Designing a minibinder against a DUF371 protein

The target is a DUF371 domain-containing protein from Sulfolobaceae: MISYDSFTIYGHHNVLALHETTLEFTKENFLTPRGDCIIGINSTKAIKDLDNKVKEILKNNGYGYVILKVGNYLDIIKGRGDEKLTFSNEIKMIIRKSTFISDSTLLIKADKSAKDINRDIINLLKQGNKGLVTVIASDIPLKDEEVLRIFVNFNPSI

The starting design is a 70-residue minibinder: MDYRARIEEIKKMKDPAKKLLALLKLRKAFNAAMRAKGLENMLGSDKEIASMIDDMIQEIQRAMQEEARQ

Predicted structure:
């Protein structure tokens, strides 16, 4: 069982993307250098707004894949869902390398935090460019090429 | 790394999704190397390699999307 959802984020000149354990998207319209986990502001979705099938799969210990597309660049973040995820925060969502769960946690045990994102993407976000975020949830683990195939089929243009 | 040789290996790949993944990884590595070298120190051959990789990525993405619609 596979489901996906996508939403838009916007960069900001204060995007640093230096946080070693987390990565955040927020609906808020401001960012200071202290927010070094935030890579996108003015997000069109917070964690509460994600598709219900995506939430259901992740809450049932699913596998999560977050694809970040900015300009012609892609990055893939892999992580796990958990039965304790609430999907209740109305403002933001956070990907974590740790197992910590808050009301905004999307994935735990992630392979990438803000520090690990492709610097070509971060440089474009620092210029204020928008990005497309796609969340894929699966009840079985997916290979990188399977994730990429789903993303390309979902994305109507390059 | 010999980027031209790697490009030729990728051209021979049959699975479009694996090919695209290999190209994305190659571009990331190439761009990181160019930043470390200093962008002002890029040679014409470096710029040619950058264009080849970008063109191949765009072409394979378009082909995959066209195949999926059929």

Binder helix 2 lies across a target strand bearing Y73 and L74, reaching target D120 on one side and the helical target residues D144, E145, L148 and R149 on the other. Binder helix 3 meets the target around V152, N153 and N155. All structures and binding effects here are computed, so they are plausible estimates rather than measurements.

Each mutant is built from, and compared with, the best design so far, called the working design. Residues belong to the binder unless marked as the target's.

1. Problem: What does M64K do in helix 3? Solution: The mutant is predicted to bind far worse. M64 rests against target V152, and with lysine the binder has no reliable placement. A charged tip probably suits this hydrophobic spot poorly, so methionine stays.

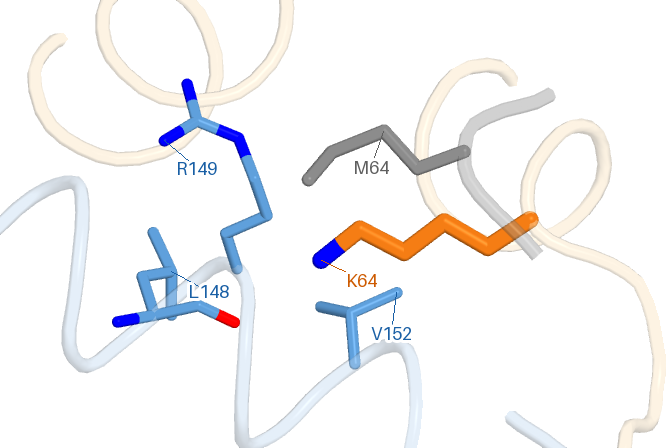
M64K is overlaid on the earlier pose near target L148, R149 and V152, with the old side chain gray, the new orange and target residues blue. These views use one predicted model apiece and draw its polar contacts as dashes; a bond that most other predictions lack is treated as absent in the text.

2. Problem: How does L20P fare in helix 2? Solution: Predicted affinity falls steeply. L20 lies against target L148, whereas the mutant's position on the target is uncertain. Proline lacks the backbone NH that helices use for hydrogen bonding, so it may distort the helix as well as remove leucine's packing.

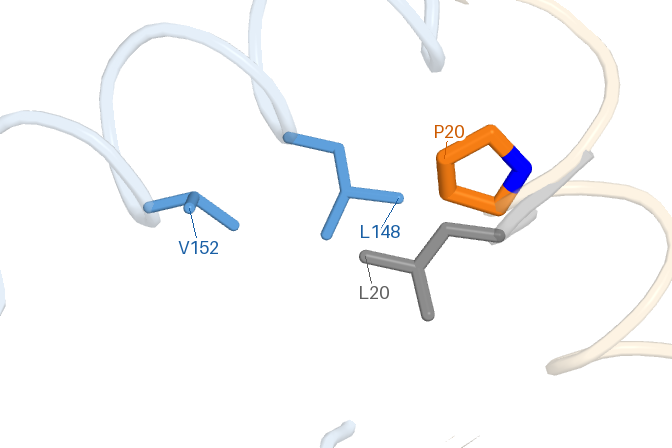
L20P is overlaid on the earlier pose beside target L148 and V152.

3. Problem: What follows from combining L21S, Q58M and M64G? Solution: A large predicted loss. L21 touches target D144 and L148, M64 touches target V152, and Q58 has no consistent partner. The mutant yields no convincing complex. Stripping hydrophobic bulk from both helices is a likely cause, though no single edit can be blamed.

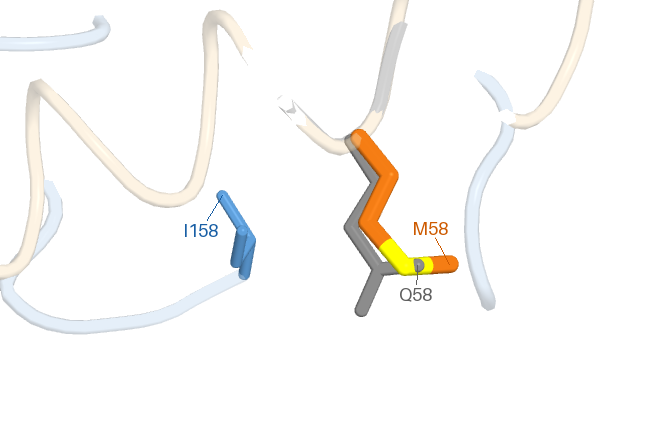
Q58M is overlaid on the earlier pose near target I158.

4. Problem: What happens with R35K in helix 2? Solution: Predicted binding is greatly reduced. R35 forms a salt bridge with target D120, and the lysine mutant cannot be placed with confidence. Lysine keeps the positive charge, so the contacts do not explain a loss this large.

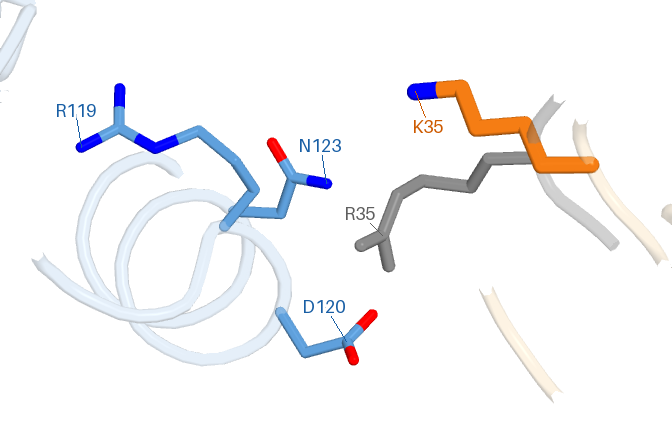
R35K is shown with target R119, D120 and N123.

5. Problem: What if R35E reverses that charge? Solution: This mutant is predicted to bind worse. The salt bridge to target D120 disappears, and E35 finds no lasting partner. Repulsion may contribute, but glutamate costs less than lysine, so charge alone cannot account for this position.

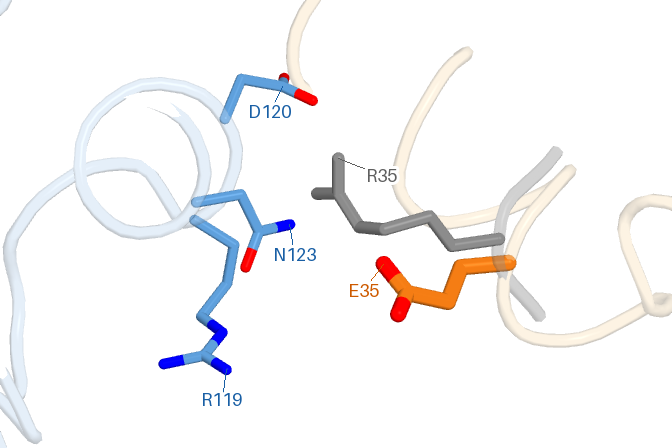
R35E appears beside target R119, D120 and N123.

6. Problem: How do R27L, Q65F and A68E act together? Solution: They are predicted to be very damaging. R27 hydrogen bonds to the backbone of target N72 and leans on target Y73. Q65 does likewise with target N155 and V152, respectively, while A68 touches target N153. No dependable binding arrangement remains. Leucine and phenylalanine side chains cannot make those hydrogen bonds, which may matter, but the edits are not separated.

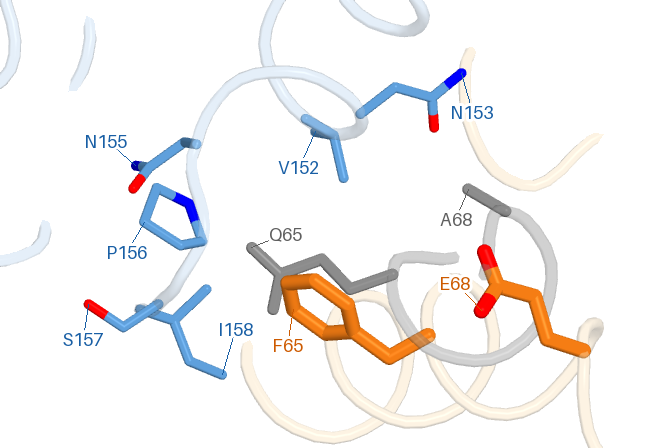
Q65F and A68E are overlaid on the earlier pose near target V152, N153, N155 and P156.

7. Problem: What comes of A17T, R62F and A68S? Solution: Predicted affinity falls. A17 fits against target E145 and R149, but T17 keeps only the former. Position 68 still meets target N153, and position 62 remains unengaged. Elsewhere, L21 gains target E145, while L24 loses target L148 and Q65 loses target V152. Branched threonine may nudge the helices out of place, although its effect is not isolated.

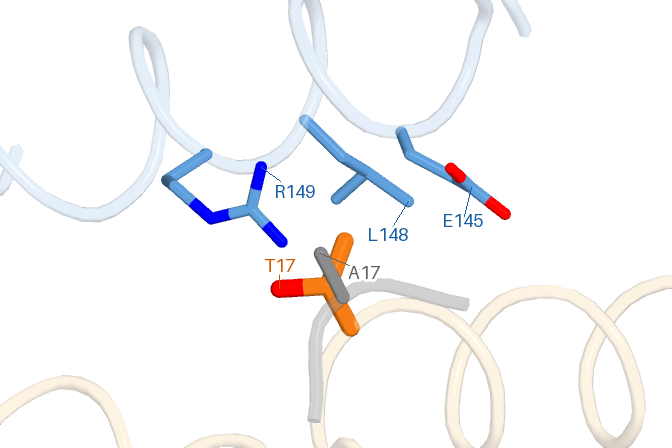
A17T is shown with target E145, L148 and R149.

8. Problem: What does D15W do in the loop before helix 2? Solution: Predicted binding is reduced. D15 pairs with the positive charge of target R149, whereas tryptophan makes no stable contact. Q65 also loses its hydrogen bond to the backbone of target N155. Bulk seems a poor substitute for complementary charge here.

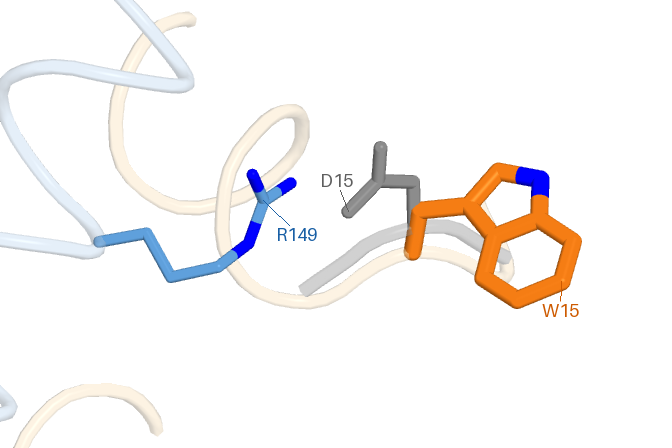
D15W appears beside target R149.

9. Problem: How does the binder respond to L20H? Solution: It is predicted to bind far worse. Leucine's contact with target L148 gives way to a complex with no trustworthy arrangement. Histidine's small, polar ring is probably a poor match for this hydrophobic surface.

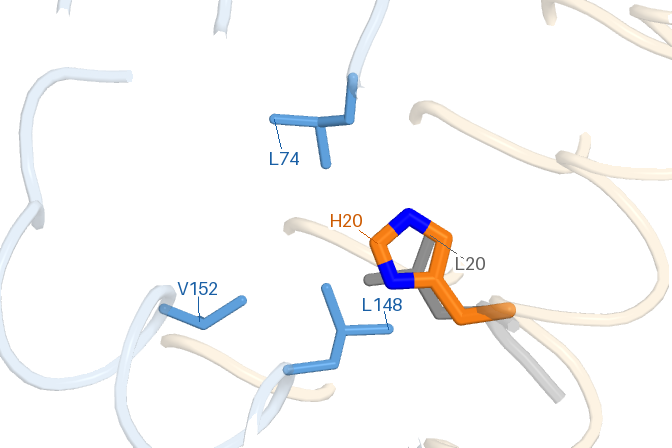
L20H is shown with target L74, L148 and V152.

10. Problem: What does R62F do alone? Solution: Predicted binding is essentially unchanged, and the edit is not kept. Neither side chain engages the target steadily, though Q65 loses its bond to the backbone of target N155. This suggests that the loss in mutant 7 involves A17T, A68S or both.

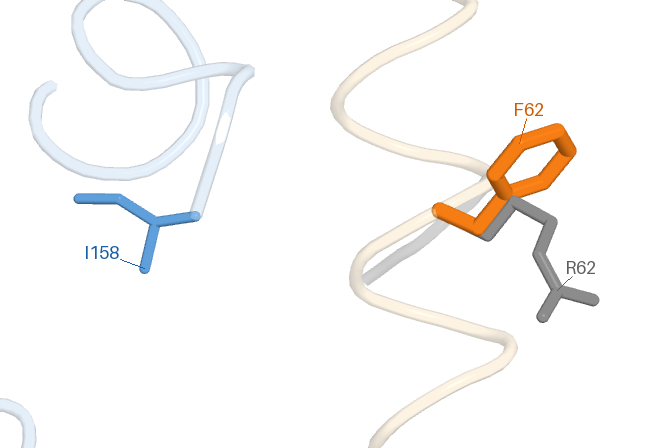
R62F appears near target I158.

11. Problem: What is the effect of L21R, R27W and Q58V? Solution: Predicted affinity drops sharply. The edits replace L21, which meets target D144 and L148, R27, which meets target N72 and Y73, and the unengaged Q58. The binder's placement becomes unreliable. Charge beside target L148 or a lost backbone hydrogen bond could each contribute. The starting sequence remains the working design.

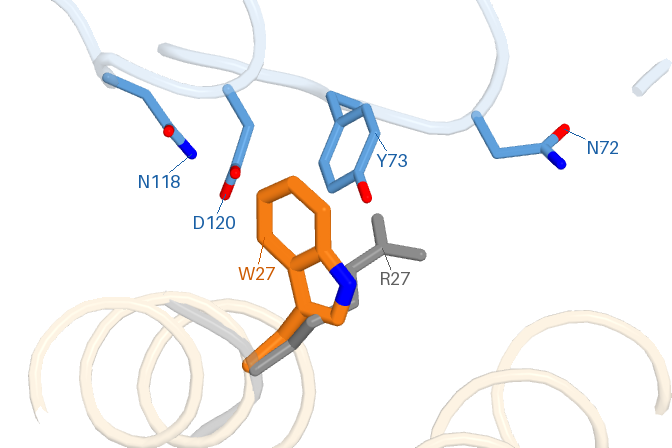
R27W is overlaid on the earlier pose near target N72, Y73, N118 and D120.

12. Problem: What happens with K28R in helix 2? Solution: Predicted binding is improved, and the edit enters the working design. K28 only sits near the like charge of target K112. Arginine retains that neighbour but adds a salt bridge to target D75, a hydrogen bond to the backbone of target D116 and packing against target N118. Its longer reach and broad guanidinium group probably serve partners that lysine cannot.

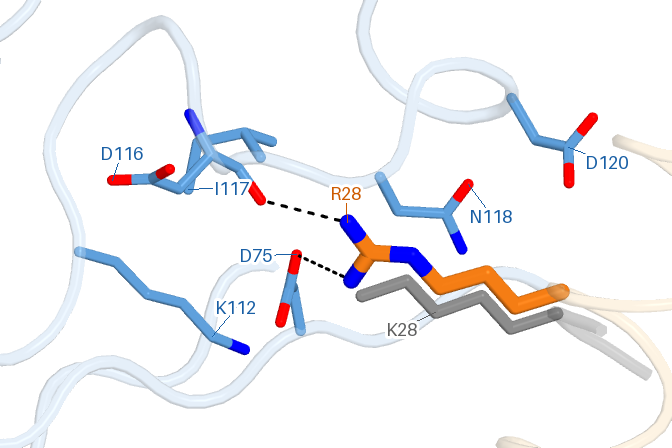
K28R is shown with target D75, K112, D116 and N118.

13. Problem: How does P16D fare at the start of helix 2? Solution: It is predicted to be tolerated, without gain, so proline stays. P16 has no regular target partner, and aspartate only grazes target R149, apparently too lightly for the opposite charges to help.

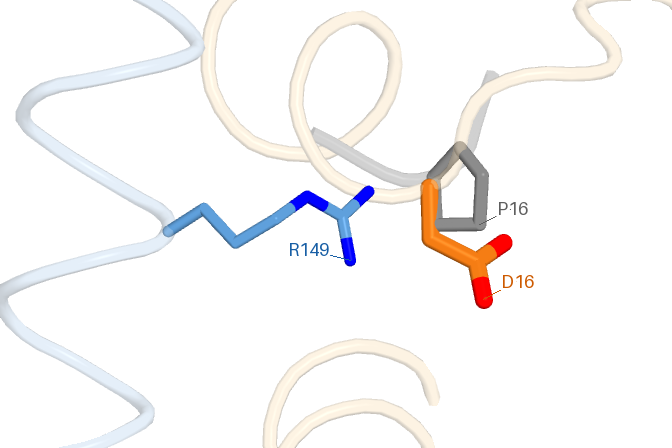
P16D appears beside target R149.

14. Problem: What does Q58E change in helix 3? Solution: Predicted affinity holds about level, and glutamine is retained. Q58 brushes target N72 in the working design, and glutamate turns this into a hydrogen bond. That bond may merely repay the cost of displacing water.

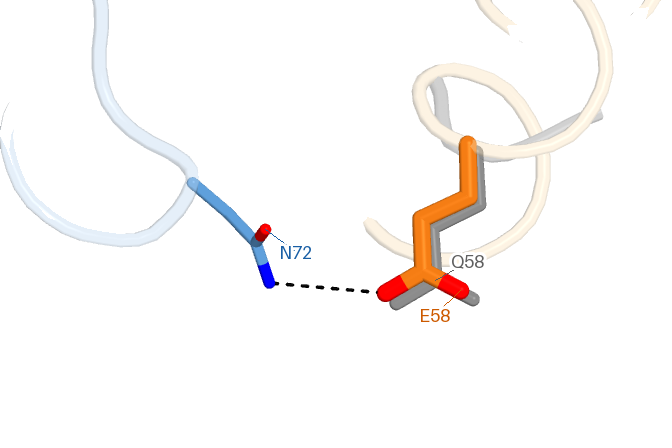
Q58E is shown with target N72.

15. Problem: What follows from L20Y, N31H and R69K together? Solution: A predicted gain, and all three are carried forward. Y20 preserves the packing against target L148, perhaps because tyrosine offers more nonpolar surface than histidine. H31 keeps asparagine's packing and hydrogen bond with target D120 and also reaches target Y73. K69 gives up arginine's bond to the backbone of target P156. The added ring contact may help, but the credit belongs to the set.

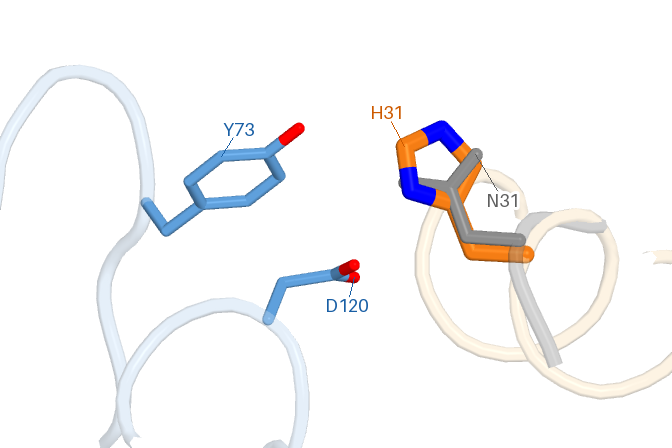
N31H appears with target Y73 and D120.

16. Problem: What does Q61M do in helix 3? Solution: The mutant is predicted to bind far better and becomes the working design. Q61 has no stable partner, while methionine settles against target V152. Packing also appears between Q58 and target N72, M64 and target L148, and K69 and target P156. A flexible nonpolar side chain plausibly extends the hydrophobic patch and seats the whole helix more closely.

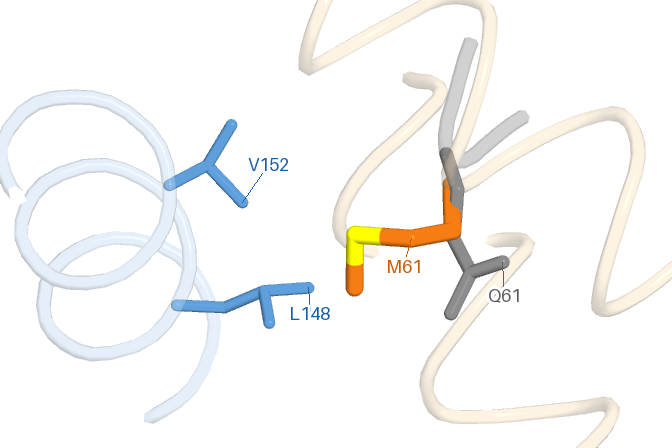
Q61M is shown with target L148 and V152.

17. Problem: How does I57E fare, one helical turn away? Solution: It brings a large predicted loss and is dropped. Either residue only skims target N72. Elsewhere, R28 loses its bonds to target D75 and D116, and H31 its hydrogen bond to target D120. New links from H31 to target Y73, Q65 to the backbone of target P156 and E67 to target R149 do not compensate. Isoleucine may support the binder's own helix packing, which a charge would disturb.

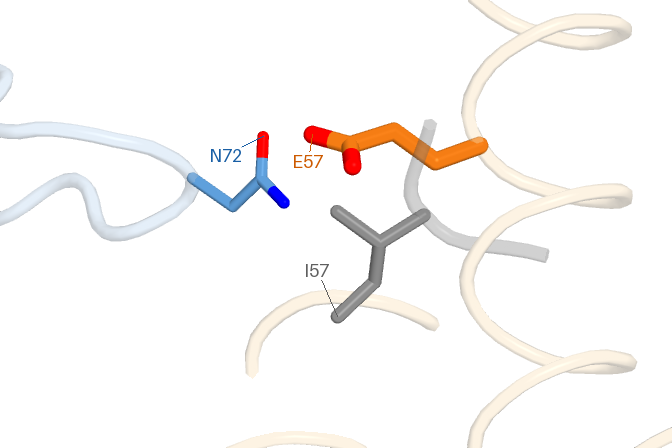
I57E appears beside target N72.

18. Problem: What happens when R35A shortens that side chain? Solution: Predicted binding is about unchanged, and arginine stays. Alanine loses the salt bridge to target D120 and makes nothing in its place, so the bridge seems dispensable here. R35K and R35E belong to an earlier background that may be more fragile, but the contacts do not settle the difference.

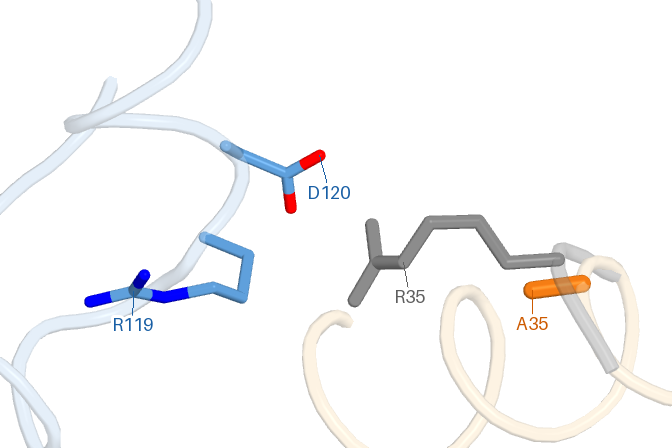
R35A is shown with target R119 and D120.

19. Problem: What is the effect of Q65E in helix 3? Solution: It is predicted to be neutral and is not adopted. Q65 now rests on target P156, whereas glutamate only brushes target V152 and N155. K69 also lets go of target P156, suggesting that these loop contacts contribute little.

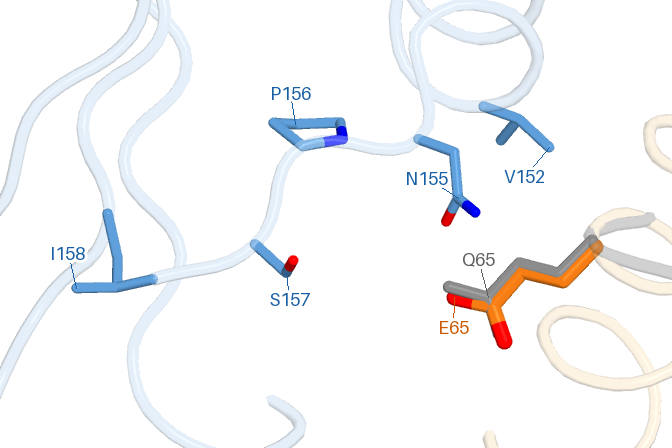
Q65E appears with target V152, N155 and P156.

The best design overall carries L20Y, K28R, N31H, Q61M and R69K, and is predicted to bind far better than the start, in a confidently modelled complex: MDYRARIEEIKKMKDPAKKYLALLKLRRAFHAAMRAKGLENMLGSDKEIASMIDDMIQEIMRAMQEEAKQ

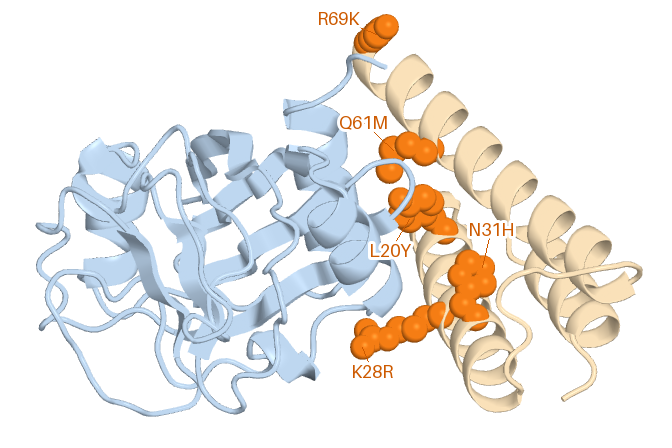
The final complex shows the target in pale blue and the binder in pale orange, with side chains that differ from the start as orange spheres.

What does this target want from a binder? The predictions favor a hydrophobic centre, with Y20, L21, L24, M61 and M64 covering target L74, L148 and V152. Methionine at 61 gives the largest predicted gain, and position 20 accommodates leucine or, alongside the accompanying edits, tyrosine.

Around that centre, they favor well-matched polar groups: aspartate at 15 for target R149, and arginine at 28 for target D75 and the backbone of target D116. Arginine at 27 for target N72 and Y73, histidine at 31 for target Y73 and D120, and a small alanine at 17 also appear suitable, though that evidence comes from combined edits.

The predictions argue against proline or histidine at 20, tryptophan at 15, lysine at 64, glutamate at 57, and combinations that remove hydrophobic bulk at 21. Position 35 accepts alanine in the final background, although lysine and glutamate are damaging in the starting one. The single edits at 16, 58, 62 and 65 barely move predicted binding, so an extra contact at the rim is no guarantee of a gain.